Designing a minibinder for L-lactate dehydrogenase

The target is L-lactate dehydrogenase from Firmicutes bacterium CAG:170.

Target sequence: MIPPDEDLFRCDALLFTAAQAVPEVGAESGKDIRMMQYAANRELLRPYAKRARESGFSGLFLQISDPVDQLSRAVFLMSNQNEKGELDWQGLLPEQVRGFGLGVMHARAIYAAKNNGLKTDQLRCYGPHGHGLVIANAPGEGYHDDISRHLTHLAETANLEVRSYGYKPYIAPGLSSAAVSVLRALRGEWHDAAAPLGGVYFGCRSRITALGAEQQREPLHPELRARMEESFQQLKEFDAKWAD

Starting binder: MKKEKKDYNFFFIFRFRKEDGEIIIEPVGVVPDKDAPEATKEEAKEENKEIGKFTIEKLKELNKKLKNS

Predicted structure:
């Protein structure tokens, strides 16, 4: 049962997490499935983005539904649409919306790195959960492109999510895999999440302070920066195709 | 009566409040897929009660570990 707007949004953060049976999807195009997930989950989130706008919600709108980065942007935009569908910027600020899933990929990459005898202390994740994911063994001068691309592949194909965080998969779907990042976000600590960047929501290491969202700033190896630019451009192309 | 299972999207909603340096976690409910059969919606509501209780317990445990680390 969903409470009225005045009670629902009397909080510091709301978290929306999908509960779904995972279909056995064999040879179907991953892109087509992603588009259908986007459309379905966007419509489930739409009423809550509008209610957040109407209530003047000043807290965090957190969501874990796939596709994470694209839906985070959709929530932001939907909260800023008037009754005519026009963007009037009277809804949520970009930093009020945050998507979770990248922390799962970080954990998978850590596990894969350890299994291959690789250092993990500087390991970073960027971009979307899934296609466009970028794992870096290290972000700066220690970056090795072949190693990082291999770790990305291992993270994308691994099924070790439940073991990486000590949770069981039957703990609220999606949340069990993202709980550390969500709690760290609420504590003002560094965490992995889709955060606003250049007109998209992009998976990165960030935190939320009194001054707003802050992305971790660190030198990026030119090859890593090129991979991140490709991932960022993919999200821009998605937004152009599926813009309201 | 029940037909072959079909995937449906359900959202669980959790509220968070920050009070005196503590994070208070409250389960709210489930948002059912409008296309889901009523039997499936009732199953989701029951699962939400159990999932919510278990999830809150685990989130509280995790939050305590993060606070103490």
């Amino acid at each position: 049962m969903i409470p009225p707007d005045e009670d629902l949004f009397r909080c510091d953060a709301l978290l929306f997490t999908a509960a779904q049976a995972v279909p056995e999807v064999g040879a179907e195009s991953g892109k087509d499935i992603r588009m259908m997930q986007y459309a379905a989950n966007r419509e489930l989130l739409r009423p809550y983005a509008k209610r957040a706008r109407e209530s003047g919600f000043s807290g965090l709108f957190l969501q874990i539904s796939d596709p994470v980065d694209q839906l985070s942007r959709a929530v932001f935009l939907m909260s800023n649409q008037n009754e005519k569908g026009e963007l009037d910027w009277q809804g949520l600020l970009p930093e009020q919306v945050r998507g979770f899933g990248l922390g799962v990929m970080h954990a998978r990459a850590i596990y894969a790195a350890k299994n291959n005898g690789l250092k993990t202390d500087q390991l970073r994740c960027y971009g979307p959960h899934g296609h466009g994911l970028v794992i870096a063994n290290a972000p700066g001068e220690g970056y090795h492109d072949d190693i990082s691309r291999h770790l990305t592949h291992l993270a994308e194909t691994a099924n070790l999510e439940v073991r990486s965080y000590g949770y069981k998969p039957y703990i609220a779907p999606g949340l069990s895999s993202a709980a550390v990042s969500v709690l760290r976000a609420l504590r003002g600590e560094w965490h992995d999440a889709a955060a606003p960047l250049g007109g998209v929501y992009f998976g990165c290491r960030s935190r939320i302070t009194a001054l707003g969202a802050e992305q971790q700033r660190e030198p990026l190896h030119p090859e890593l920066r090129a991979r991140m630019e490709e991932s960022f451009q993919q999200l821009k192309e998605f937004d152009a195709k599926w813009a309201d | 009566m029940k037909k072959e299972k079909k995937d449906y999207n359900f959202f669980f909603i959790f509220r968070f409040r920050k009070e005196d340096g503590e994070i208070i976690i409250e389960p709210v409910g489930v948002v059912p897929d409008k296309d889901a059969p009523e039997a499936t919606k009732e199953e989701a509501k029951e699962e939400n009660k159990e999932i919510g209780k278990f999830t809150i317990e685990k989130l509280k445990e995790l939050n305590k570990k993060l606070k103490n680390s």

All structures and binding effects here are computed predictions, not measurements.

The first mutant puts methionine in place of the binder's Phe12 and leucine in place of its Ile51. Phe12, on the first strand, hydrogen-bonds backbone to backbone with the target's Thr17 and rests on Ala19, while helical Ile51 touches the target's Ala172. Predicted affinity rises, and this becomes the running best. Met12 keeps the old contacts and also packs against Thr17, whereas Leu51 has no steady partner. The flexible methionine may fit better, though neither mutation is tested alone.

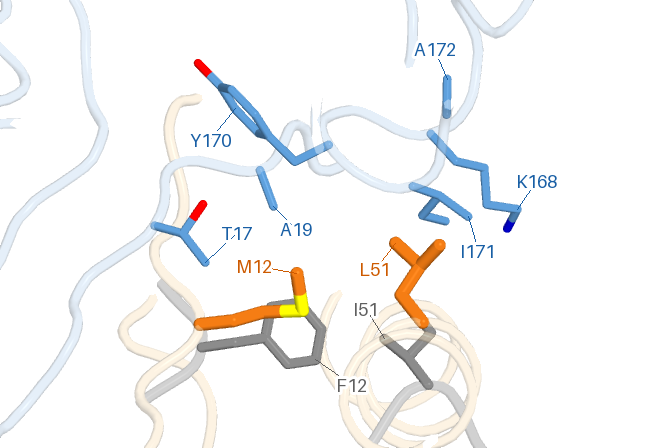
Methionine for Phe12 and leucine for Ile51 near Thr17, Ala19 and Ala172, with old side chains gray, new ones orange and target residues blue. These views use one predicted model apiece and draw its polar contacts as dashes; the text follows the consensus of the predictions, so the two can differ.

Next, the binder takes glycine in place of Asn9, glutamate in place of Phe16 and glutamine in place of Lys67. Asn9 and Lys67 only graze the target, while Phe16 pairs with the backbone of the target's Asp12 and Ala13 and lies against Ala13, Leu15 and Leu186. Predicted binding is far weaker. The binder cannot be placed reliably, plausibly because glutamate brings a charge into a hydrophobic patch.

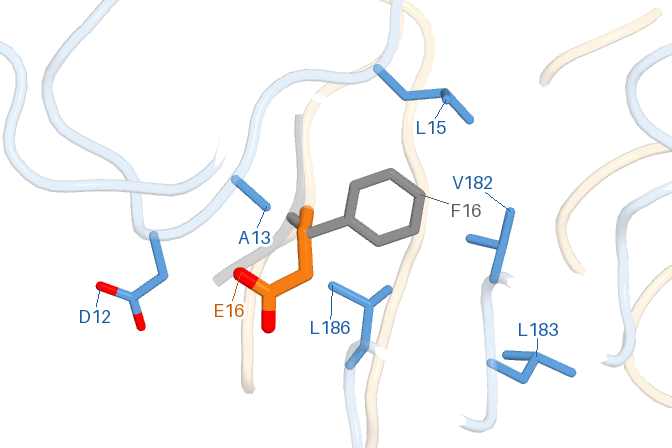
Glutamate for Phe16, with the target's Ala13, Leu15 and Leu186.

Tyrosine in place of Glu4 and histidine in place of Lys34 alter binder loop residues with no steady target contact. The mutant underperforms in silico. Tyr4 finds no partner and His34 just brushes the target's Leu44, so the contacts do not explain the decline.

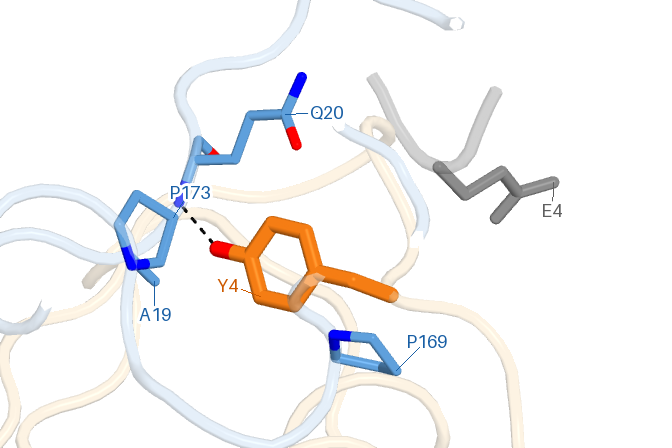
Tyrosine for Glu4 near the target's Ala19 and Gln20, with the old binder overlaid on the new pose.

Another mutant has valine in place of Phe10 and leucine in place of Phe54. Phe10 bonds to the backbone of the target's Ala19 and covers Ala19 and Ala21; helical Phe54 meets the target's Ile171. The pair is predicted to impair binding. The backbone bond survives, but both side chains lose their packing, perhaps because they are smaller.

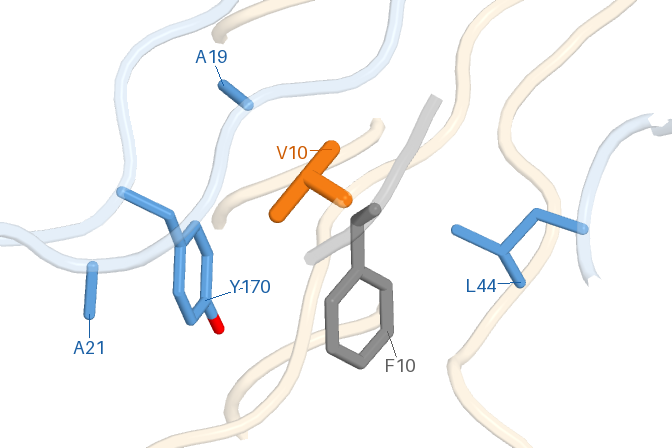
Valine for Phe10, with the target's Ala19 and Ala21.

On the binder's strands come leucine in place of Arg15, alanine in place of Gly29 and leucine in place of Val30. Arg15 hydrogen-bonds to the backbone of the target's Asp7 and Arg10 and packs against Leu8, Cys11 and Leu14; the others skim the target's N-terminus. Predicted affinity falls sharply. Leu15 keeps the packing without the hydrogen bonds, but the pose shifts and the binder's Phe11 loses the target's Thr17, Asn41 and Leu45. Any of these mutations could have displaced the sheet.

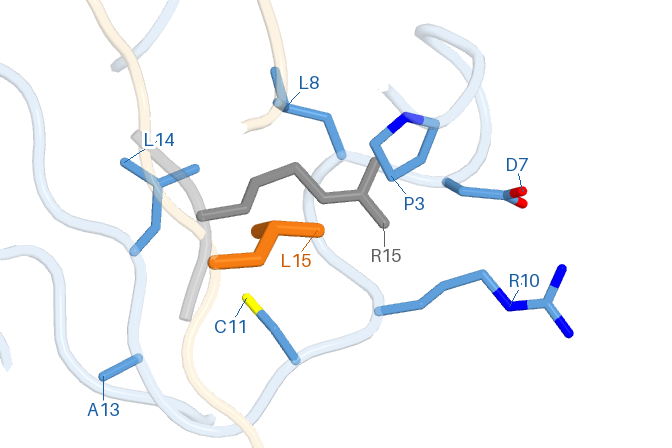
Leucine for Arg15, with the target's Asp7, Leu8, Arg10, Cys11 and Leu14.

Methionine in place of Phe11 is paired with isoleucine in place of Val31. Phe11 nestles among the target's Phe16, Thr17, Ala18, Asn41, Leu44, Leu45 and Ser65, and Val31 touches the target's Tyr48. Predicted binding is about the same, so neither is kept. Met11 gives up Ala18 and Ser65 while Ile31 adds the target's Phe16 and Leu44, possibly an even trade.

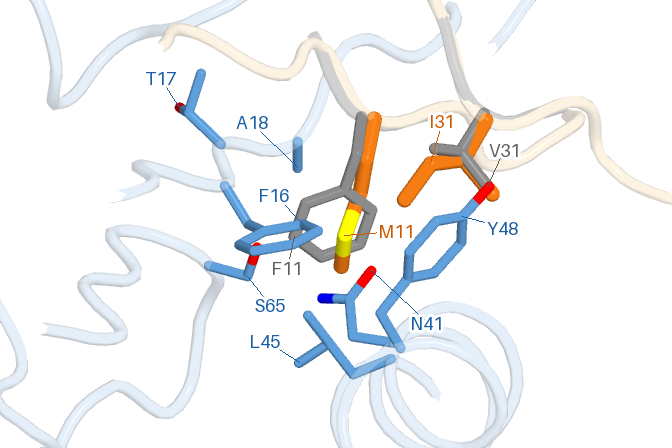
Methionine for Phe11 and isoleucine for Val31, with the target's Phe16, Asn41, Leu45 and Tyr48.

The binder next receives leucine in place of Asn9, at the fringe of the interface, and glycine in place of Phe54, which leans on the target's Ile171. This mutant is inferior by the score. Leu9 gains packing against the target's Gln20, Ala40 and Leu44, but Gly54 touches nothing steadily and, as glycine often does, may loosen the helix.

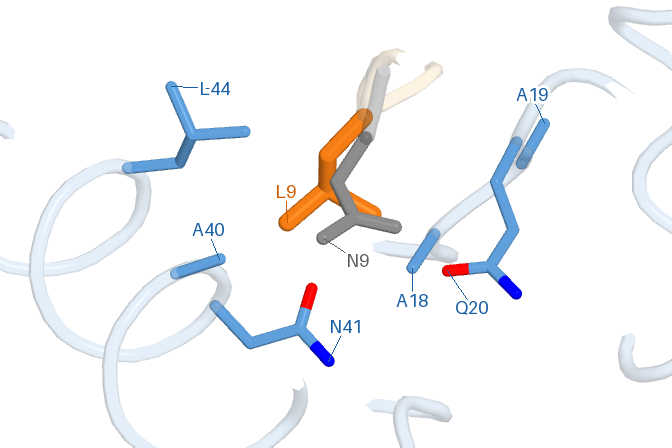
Leucine for Asn9, with the target's Gln20, Ala40 and Leu44.

Now arginine stands in place of Val31, leucine in place of Glu47 and lysine in place of Phe54. The old residues touch the target's Tyr48, form a salt bridge with its Lys168 and contact its Ile171, respectively. Predicted affinity falls. Arg31 hydrogen-bonds to Tyr48 instead of packing, and the salt bridge and Ile171 contact disappear. A charge may suit the hydrophobic surroundings of position 31 poorly.

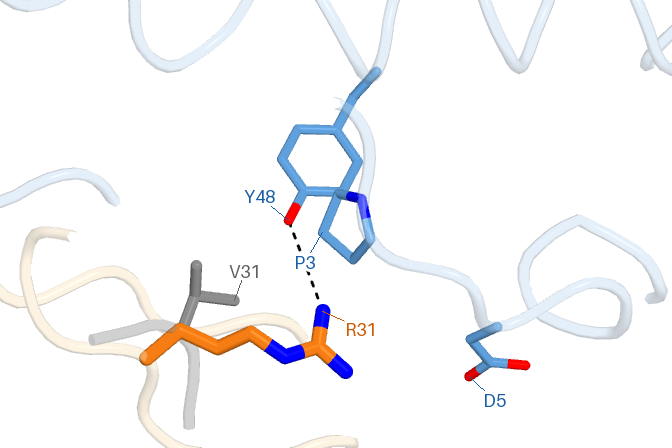
Arginine for Val31 beside the target's Tyr48, with the old binder overlaid on the new pose.

A related mutant carries isoleucine in place of Val31, lysine in place of Glu47, tyrosine in place of Asn48 and lysine in place of Phe54. Asn48 grazes the target's Ala19; the others hold its Tyr48, Lys168 and Ile171 as before. It outperforms the running best in silico and replaces it. Ile31 spans the target's Phe16 and Tyr48, and the binder's Ile13 and Val28 reach the target's Ile2. Snugger sheet packing may help, though no mutation is isolated. Apparently neither the salt bridge nor Phe54 is essential.

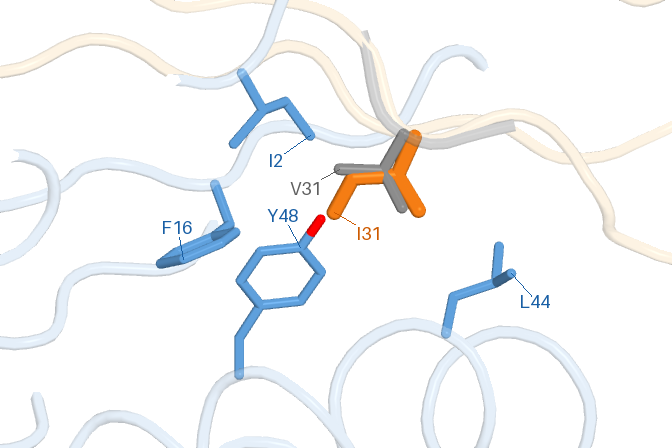
Isoleucine for Val31, with the target's Ile2, Phe16, Leu44 and Tyr48.

Tyrosine in place of Phe10 and asparagine in place of Phe11 change the binder's backbone link to the target's Ala19 and its contact with the pocket around Leu44 and Leu45. The mutant is far inferior by the score. Tyr10 loses the backbone bond, and Asn11 leaves the pocket to bond with Ala19. A small polar side chain probably cannot satisfy those leucines.

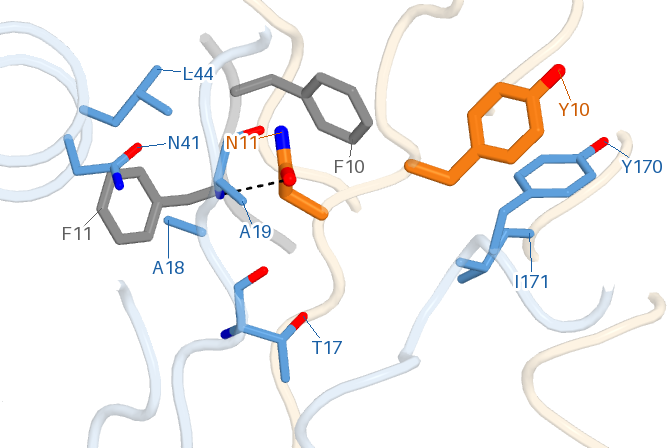
Tyrosine for Phe10 and asparagine for Phe11, with the target's Ala18, Ala19 and Leu44.

Isoleucine in place of Lys18 comes with valine in place of Ile31. Lys18 packs against and hydrogen-bonds with the target's Asp12 and Leu186, and Ile31 touches its Phe16 and Tyr48. Predicted affinity holds steady, and the running best stays. The contacts with Leu186 and Phe16 go, suggesting they matter little, while the backbone bond to Asp12 persists.

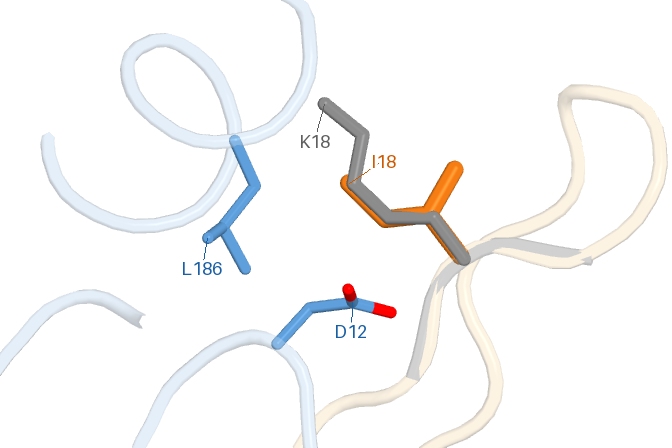
Isoleucine for Lys18, with the target's Asp12 and Leu186.

Methionine in place of the pocket-filling Phe11 returns, alongside glutamate in place of Lys45, which has no steady target contact. Predicted binding is essentially unchanged, and the mutant is set aside. Met11 retains the target's Thr17, Asn41, Leu44 and Leu45, so hydrophobic bulk seems sufficient without a ring. Glu45 finds no partner.

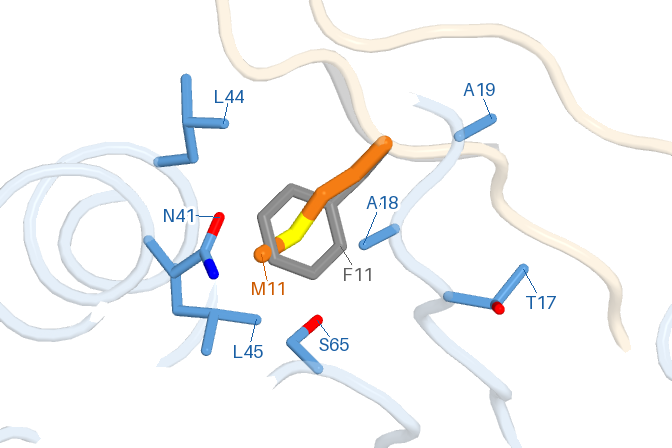
Methionine for Phe11, with the target's Thr17, Asn41, Leu44 and Leu45.

The following mutant has threonine in place of Arg17, a strand residue against the target's Cys11, and isoleucine in place of Thr40, a helix residue without steady contact. It is predicted to improve binding and becomes the running best. Thr17 only skims the target's Arg10, Cys11 and Asp12, and Ile40 its Ala21. Contacts explain little, although threonine favors strands and removes a positive charge near Arg10.

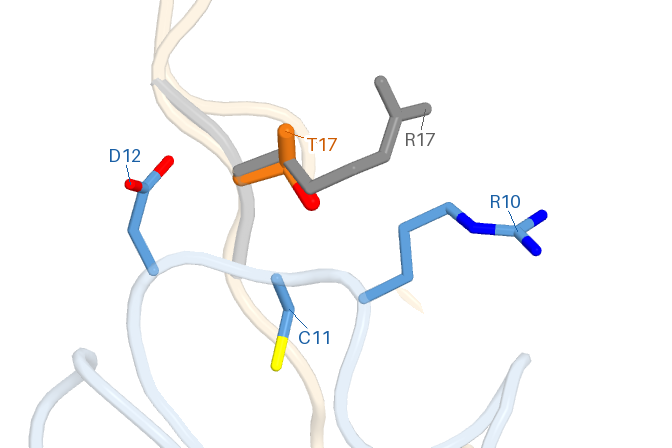
Threonine for Arg17, with the target's Arg10, Cys11 and Asp12.

Isoleucine in place of Lys5 and valine in place of Ile56, neither a steady contact, accompany methionine in place of Phe11 in the target's Leu44 pocket. Predicted binding is stronger, and all are carried forward. Met11 sits as before, Ile5 brushes the target's Gln20, and the binder's Phe14 and Ile31 gain the target's Leu175 and Leu44. Since earlier Met11 mutants were neutral, the gain may depend on its companions.

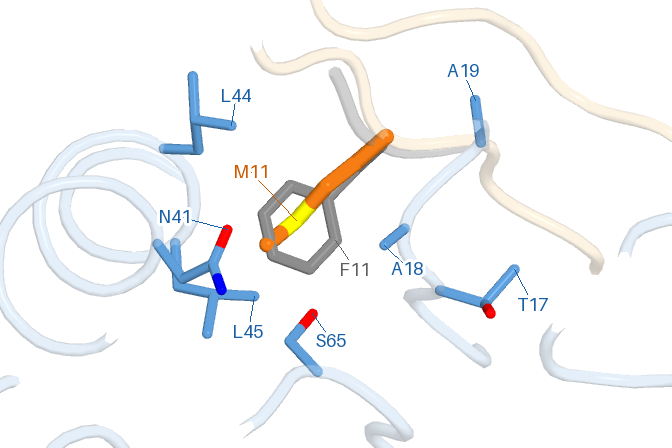
Methionine for Phe11, with the target's Thr17, Ala18, Leu44 and Leu45.

Methionine in place of Arg15 is combined with valine in place of Ile31. Arg15 bonds to the backbone of the target's Asp7 and rests on Cys11 and Leu14; Ile31 touches its Phe16, Leu44 and Tyr48. The mutant performs about equally in silico and is not kept. Val31 preserves those contacts, and Met15 swaps the hydrogen bond for packing against the target's Leu8, suggesting that the bond is dispensable.

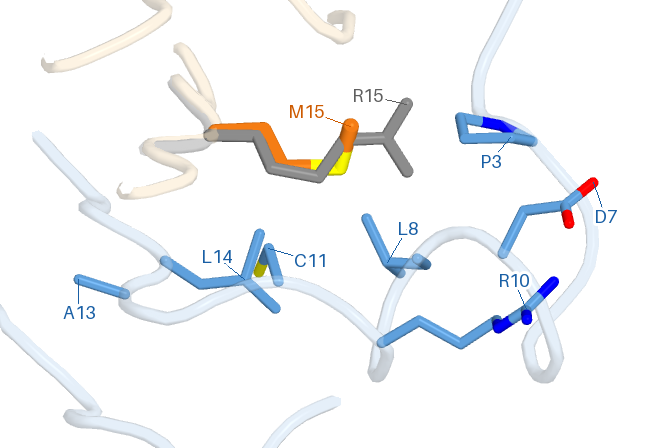
Methionine for Arg15, with the target's Asp7, Leu8, Cys11 and Leu14.

Histidine in place of Lys6, which grazes the target's Gln20, joins tryptophan in place of Thr55, which bonds to the backbone of its Tyr170 and Ala172 and touches Ile171. Predicted affinity stays level, leaving the running best in place. His6 remains peripheral, while Trp55 trades the hydrogen bonds for packing against the target's Leu15, Leu175 and Ala179, perhaps an equal exchange.

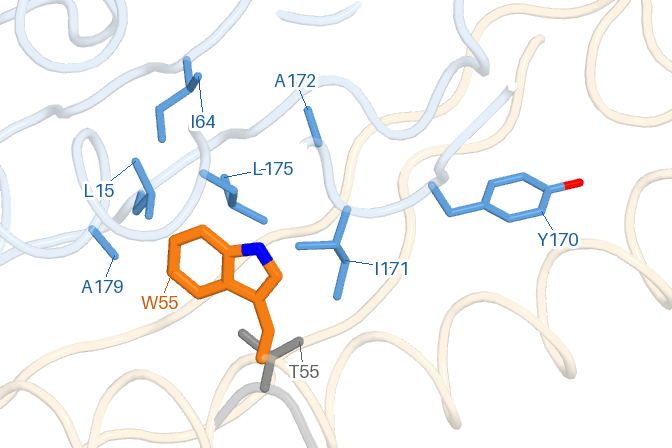
Tryptophan for Thr55, with the target's Leu15, Tyr170, Ala172, Leu175 and Ala179.

The overall best is the mutant that added Ile5, Met11 and Val56. Its modelled interface is confident, and its predicted binding is far stronger than the starting binder's.

Final binder: MKKEIKDYNFMMIFRFTKEDGEIIIEPVGVIPDKDAPEAIKEEAKEKYKELGKKTVEKLKELNKKLKNS

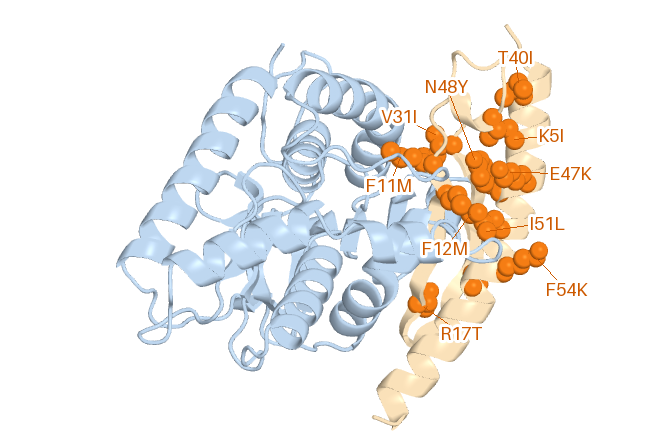
The final complex, with the target pale blue, the binder pale orange and side chains that differ from the start as orange spheres.

The predictions favor a binder whose positions 10 to 18 pair, backbone to backbone, with the target's stretch from Asp12 to Ala19. Along it, they favor phenylalanine at 10, 14 and 16, phenylalanine or methionine at 11 against the target's Leu44 and Leu45, and methionine at 12. Position 15 accepts arginine or methionine, and threonine suits 17. Isoleucine at 13 and valine or isoleucine at 31 cover the target's Phe16 and Tyr48.

The binder's helix supplies a second surface, with Leu51 and Thr55 against the target's Tyr170 to Ala172, and Leu62 and Leu66 against its Leu183, although those last leucines were never varied. With the caveat that mutations always came in groups, the predictions argue against polar or charged side chains at 11, 16 and 31, a small residue at 10, glycine in the helix, and combinations that shift the sheet.